User: How does a nanobody grip a site made of exposed strands and neighbouring helices, where greasy side chains lie among backbone groups that need hydrogen bonds? The target is a PqqD family protein from Planctomycetota.

Target sequence: MSNKQCAFVKRGKNTCRNPAIEGFDFCKSHIDQIDSVLRYKVPDHVRLESSSNELGFIFDANLGHVYYLNTPGTYIFSLMKENKPLPEIVRMVSKRYRVDSTKVLSDFRDFYNNLVDLGLIAKHEAS

Starting nanobody: QVQLVETGGGLVQAGGSLRLSCVASGGISSFYYVGWFRQAPGKERDFVAGIVLGDGKTYYQDSVKGRFTISRDNAKNTVYLQMNSLKPEDTAVYYCKAQSYEDDGILSTKDVWGRGTLVTVSS

Model: It has to cover the nonpolar surface while satisfying the polar groups it buries. Here CDR1, CDR2 and the framework lie against the target's strands, while CDR3 runs along target Val66 to Leu69 and reaches the helix bearing Phe111 and Leu118. Numbering is sequential along each chain, with no antibody scheme. All structures and binding outcomes here are computed, and none has been measured.

User: What does Y33F do in CDR1?

Model: It is predicted to impair binding severely, leaving no reliable complex. Binder Tyr33 rests on target Val66 and hydrogen-bonds to the Gly64 backbone. Phenylalanine lacks only the hydroxyl, so that bond probably matters.

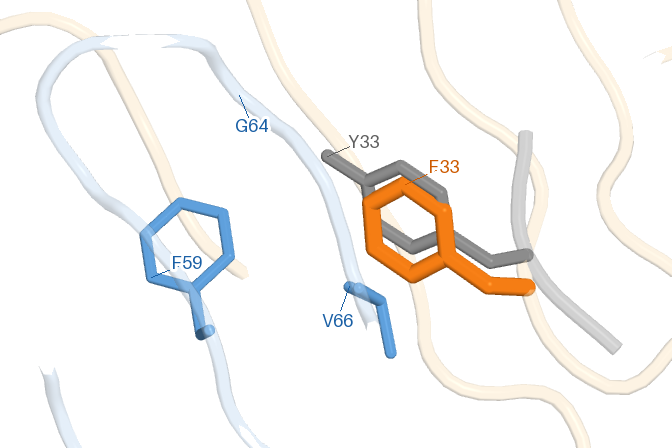
Y33F near target Phe59, Gly64 and Val66, with the old side chain gray, the new one orange and target residues blue. In every panel, a dashed line is a polar contact in that particular model; only those that persist from model to model count as bonds in the text.

User: And Y33V?

Model: Predicted binding is again far weaker, with no dependable pose. Valine offers neither the ring nor the hydroxyl, so it presumably cannot reach target Gly64.

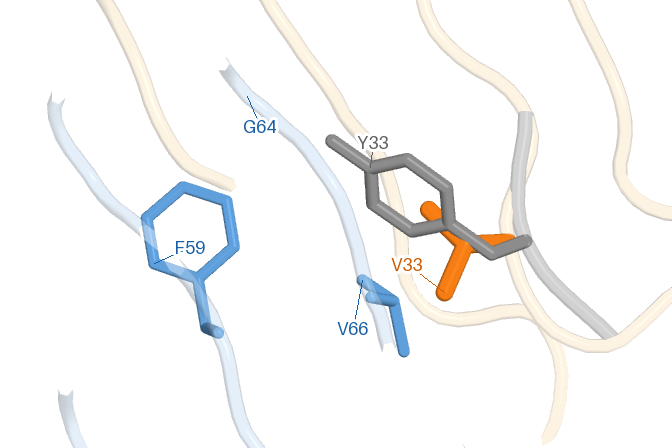
Y33V laid onto the parent's pose, near target Phe59, Gly64 and Val66.

User: What about I106Y in CDR3?

Model: Predicted binding is about unchanged. Isoleucine touches target Phe111; tyrosine adds Pro72, Gly73 and Ile76, a hydrogen bond to Asp107 and a backbone bond with Asn70. Binder Tyr32 loses target Val66, which may offset those gains.

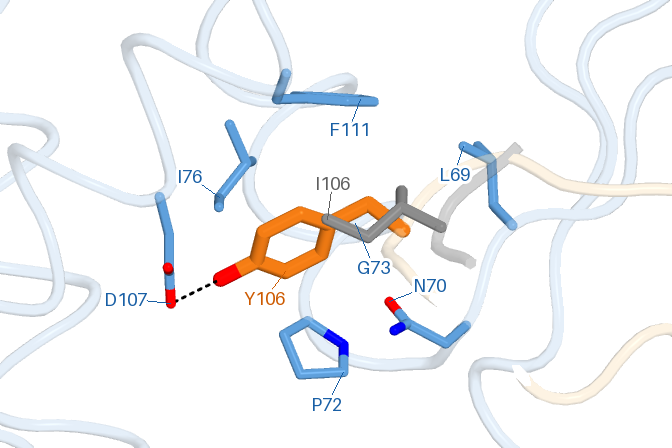
I106Y among target Asn70, Pro72, Gly73, Ile76, Asp107 and Phe111.

User: How does Y101R fare?

Model: It is expected to make little difference. This CDR3 tyrosine lies against target Tyr68, whereas arginine only grazes Tyr68 and Leu55. Binder Phe37 picks up target His65. The ring at 101 seems dispensable.

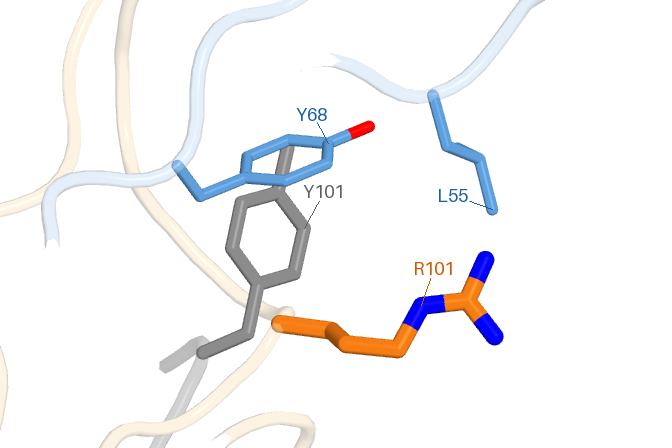
Y101R beside target Leu55 and Tyr68.

User: And S108Y, further along CDR3?

Model: This is expected to hurt badly, and no credible pose emerges. Binder Ser108 pairs backbone to backbone with target Tyr68. Tyrosine could make that bond too, so its bulk probably prevents the close approach.

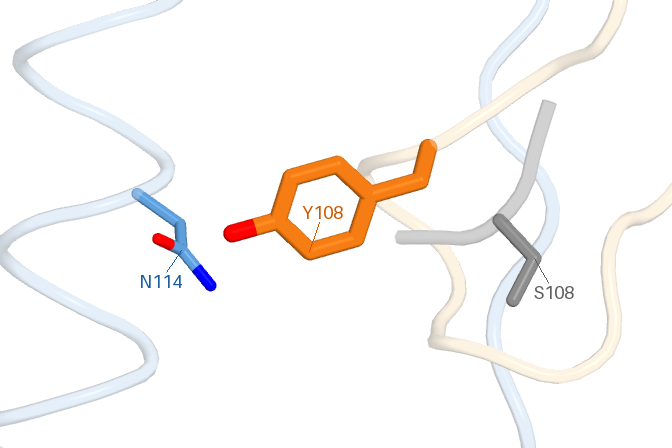
S108Y laid onto the parent's pose, near target Asn114.

User: What happens with G54R in CDR2?

Model: Predicted binding stays much the same. Glycine merely brushes target Ser52, while arginine hydrogen-bonds to Ser51. Binder Tyr32 gains a bond to the target's Val66 backbone, but binder Phe47 loses target Leu63. None of these mutants displaces the starting design.

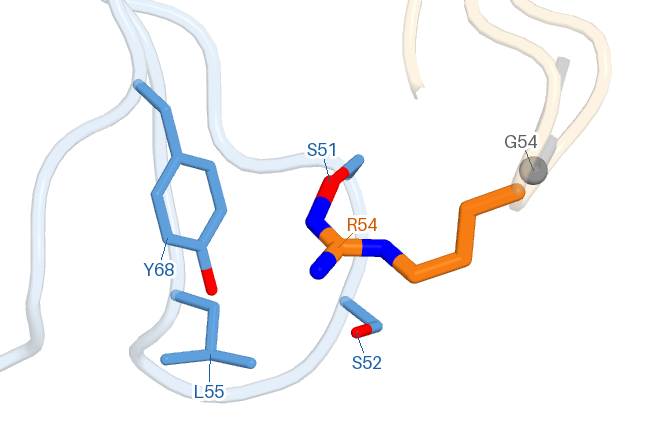
G54R near target Ser51, Ser52 and Leu55.

User: What about Y32F in CDR1?

Model: It is predicted to improve binding, and this mutant becomes the parent sequence. The ring keeps target Val66 and Tyr68 and adds Leu55 and Phe57. Without a hydroxyl, it plausibly settles better into this nonpolar patch. Binder Phe37 also gains target His65, and binder Thr109 gains target Leu118.

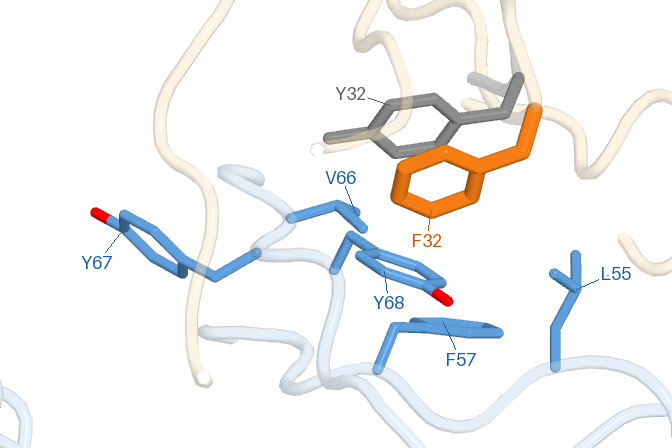
Y32F against target Leu55, Phe57, Val66 and Tyr68.

User: How does D55N+K97N+L107F compare with that parent?

Model: Predicted binding is much weaker, with no trustworthy pose. In the parent, binder Asp55 touches target Ser51, binder Lys97 hydrogen-bonds to target His65, and binder Leu107 nestles among target Tyr67, Leu69, Phe111 and Leu118. This mutant alone cannot apportion the blame.

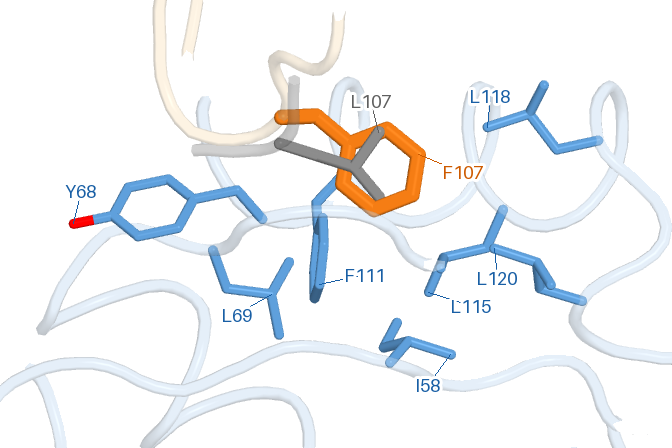
The L107F replacement near target Leu69, Phe111, Leu115 and Leu118.

User: And T109V in CDR3?

Model: That is expected to hurt. Threonine touches target Tyr67 and Leu118, but valine keeps only Tyr67. Binder Phe32 also loses target Leu55 and Phe57, and binder Asp55 loses target Ser51. The side chains are similar in shape, so the hydroxyl may help position the loop.

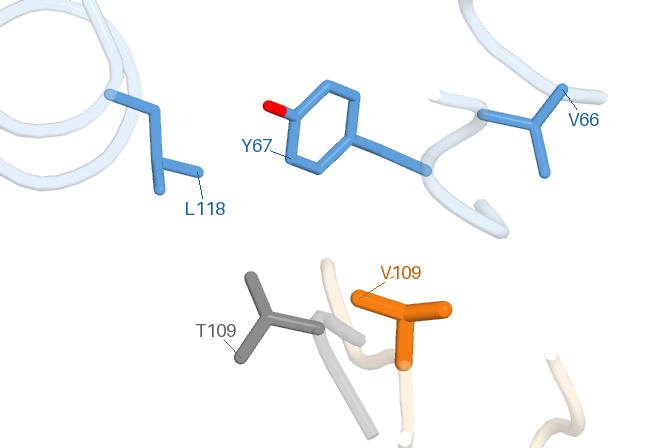
T109V near target Val66, Tyr67 and Leu118.

User: What does Y101W do?

Model: Predicted binding hardly moves, so the parent stays. Tryptophan keeps tyrosine's contacts with target Leu55 and Tyr68 and adds Tyr67. As with arginine, the position seems tolerant.

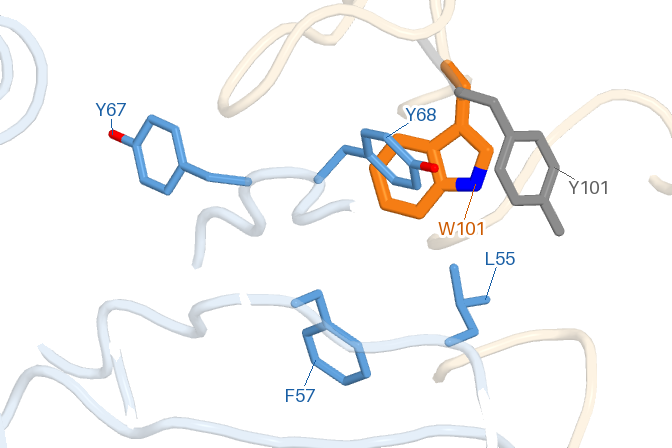
Y101W beside target Leu55, Tyr67 and Tyr68.

User: What about L107F alone?

Model: It is predicted to impair binding greatly, and no reliable complex forms. The hollow that leucine occupies between target Tyr67, Leu69, Phe111 and Leu118 may fit a rigid ring poorly. This replacement could account for the triple mutant's loss, though that does not clear the other two.

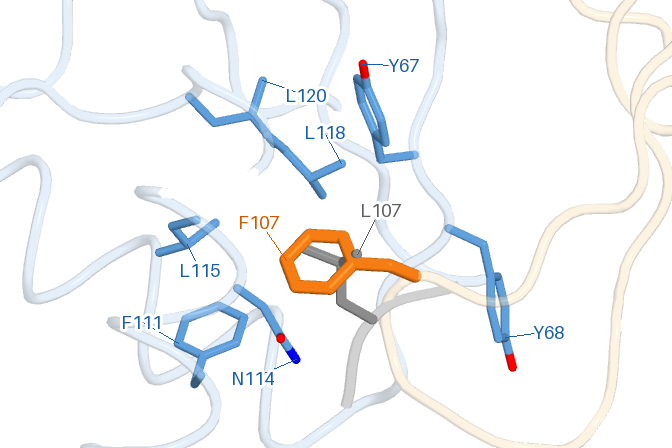
L107F near target Tyr67, Phe111, Leu115 and Leu118.

User: And Q99T in CDR3?

Model: Predicted binding is stronger, making this the new parent sequence, with Y32F retained. Both side chains touch target Val66, and binder residues 106, 108 and 109 lose some packing, so the contacts do not explain the gain. A shorter, branched side chain might steady the loop.

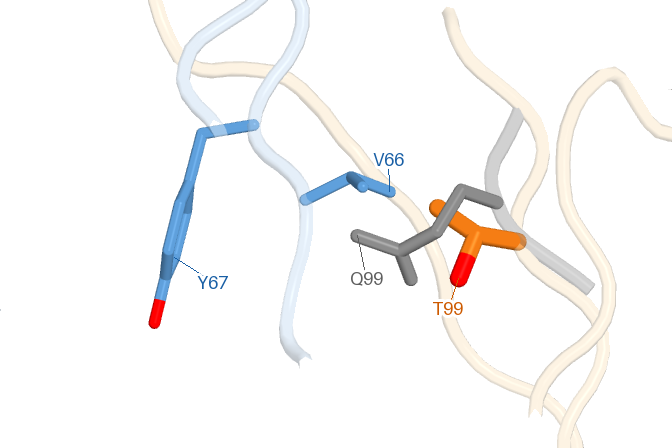
Q99T beside target Val66 and Tyr67.

User: How does L107F fare in this parent?

Model: It is expected to hurt heavily here too. The ring keeps leucine's neighbours and adds target Asn114 and Leu120, but binder Phe32 loses target Leu55, and binder Tyr59 loses a hydrogen bond to target Glu49. Accommodating the ring may shift the whole nanobody.

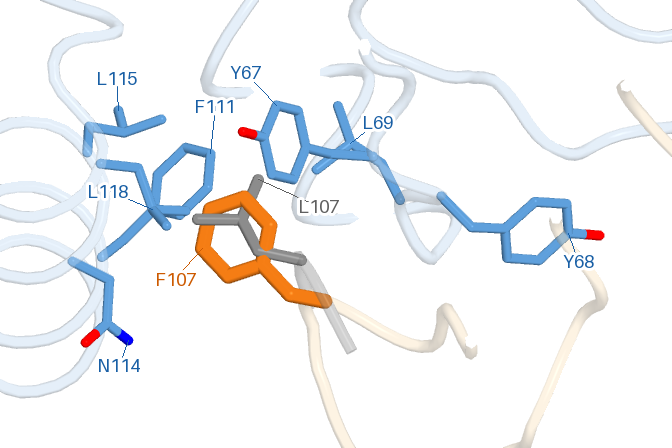
L107F among target Tyr67, Leu69, Phe111, Asn114 and Leu118.

User: What about D55Y+D103F+L107Q?

Model: Predicted binding is far weaker, without a convincing pose. In the parent, binder Asp55 bonds to the target's Ser52 backbone, and binder Asp103 only skims target Tyr68. Putting a polar amide into the greasy hollow at binder position 107 is a plausible cause, but it is not isolated.

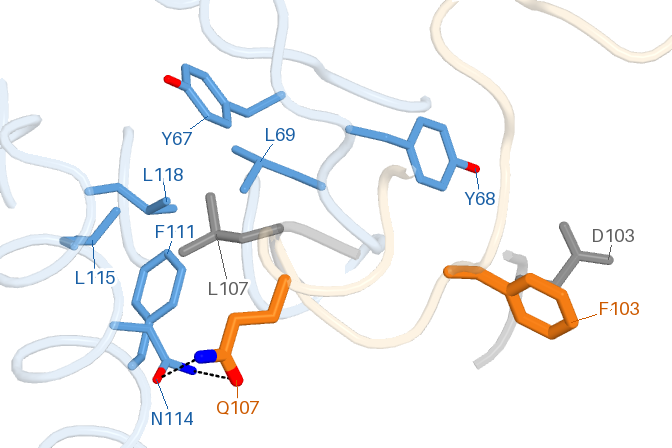
L107Q and D103F near target Tyr68, Leu69, Phe111 and Leu118.

User: And Y101R in the current parent?

Model: It is expected to be roughly neutral and is not kept. Arginine gives up target Leu55 but lies against Tyr68 and hydrogen-bonds to it. CDR3 gains bonds to target Asn70 and the Tyr68 backbone, while binder Phe32 loses target Leu55 and binder Tyr59 loses its bond to target Glu49. These shifts may cancel.

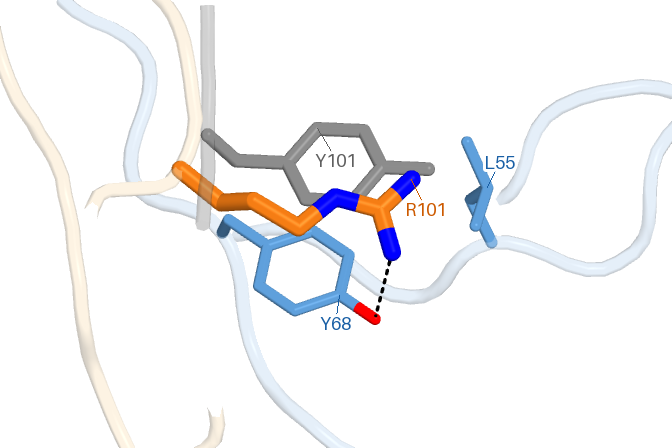
Y101R next to target Leu55 and Tyr68.

User: What happens with Y33T+Y59N+I106K?

Model: The combination is predicted to impair binding sharply, and no pose is dependable. It removes the binder tyrosines that engage target Gly64 and Val66 (position 33) and Glu49 and Phe59 (position 59), and puts a charge near target Phe111. Earlier results make position 33 a suspect, though any of the three may contribute.

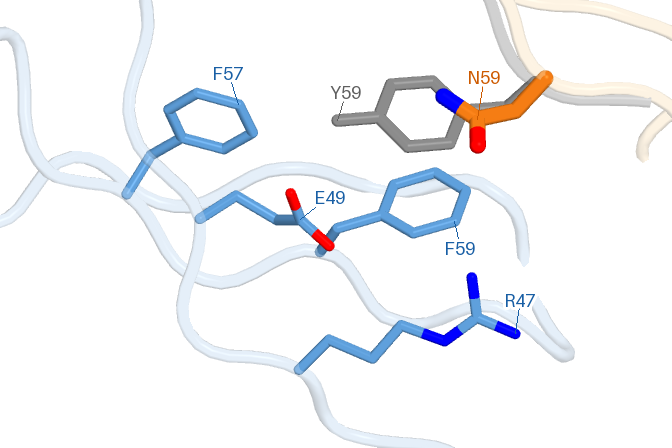
Y59N laid onto the parent's pose, near target Glu49, Phe57 and Phe59.

User: And G105N+I106L+L107I, all in CDR3?

Model: Together they are expected to help, and all three enter the parent sequence. Where glycine hardly reached the target, binder Asn105 makes a backbone hydrogen bond to target Asn70, as does binder Asp103. Binder Leu106 pairs with that residue's backbone and adds target Pro72 and Gly73 while keeping Phe111. Binder Ile107 stays in the hollow, though it loses target Leu115. The loop seems better anchored, but no single replacement can take the credit.

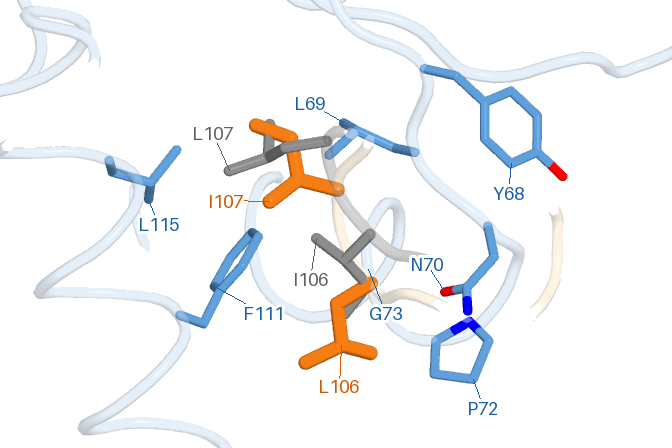
L107I and I106L near target Leu69, Asn70, Pro72, Gly73 and Phe111.

User: What about Y59L in CDR2?

Model: Predicted binding is much weaker, so the parent stands. Binder Tyr59 spans target Glu49 and Phe59, whereas leucine reaches only Phe59. Binder Phe47, Thr99 and Tyr101 also lose target Leu63, Val66 and Leu55, respectively, suggesting that the tyrosine helps seat the wider interface.

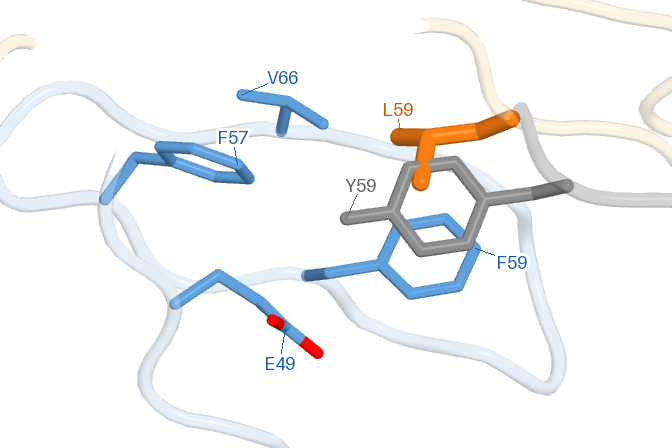
Y59L near target Glu49, Phe57 and Phe59.

User: Which design comes out best overall?

Model: Y32F+Q99T+G105N+I106L+L107I, whose modelled interface is confident and whose predicted binding is far stronger than the starting design's.

Final nanobody: QVQLVETGGGLVQAGGSLRLSCVASGGISSFFYVGWFRQAPGKERDFVAGIVLGDGKTYYQDSVKGRFTISRDNAKNTVYLQMNSLKPEDTAVYYCKATSYEDDNLISTKDVWGRGTLVTVSS

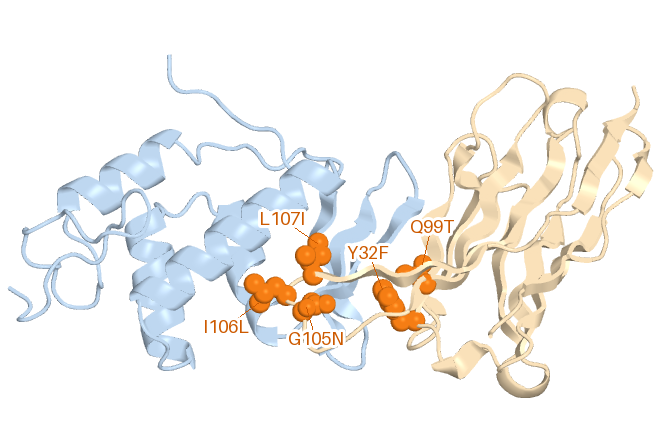
The final complex, with the target pale blue, the binder pale orange and side chains that differ from the start as orange spheres.

User: So what does this target want from a binder?

Model: On the strands, the predictions favor phenylalanine at binder position 32, against target Leu55, Phe57, Val66 and Tyr68. They favor tyrosine at 33, to bond with the target's Gly64 backbone, and at 59, to span target Glu49 and Phe59. Binder Lys57 keeps its salt bridge to target Glu49, and binder Lys97 its bond to target His65, though neither is varied alone.

In CDR3, they favor threonine at 99 and 109, a small Ser108 paired with the target's Tyr68 backbone, and a branched aliphatic side chain at 107 beside target Leu69, Phe111 and Leu118. Binder Asn105, Leu106 and Ile107 are favored as a set, with backbone bonds from the loop to target Asn70. Binder positions 54 and 101 tolerate the replacements tried, with no predicted gain.

The predictions argue against removing the hydroxyl at binder position 33 or 109, shrinking Tyr59, or placing a ring at 107 or 108. Extra contacts alone are no assurance of stronger predicted binding.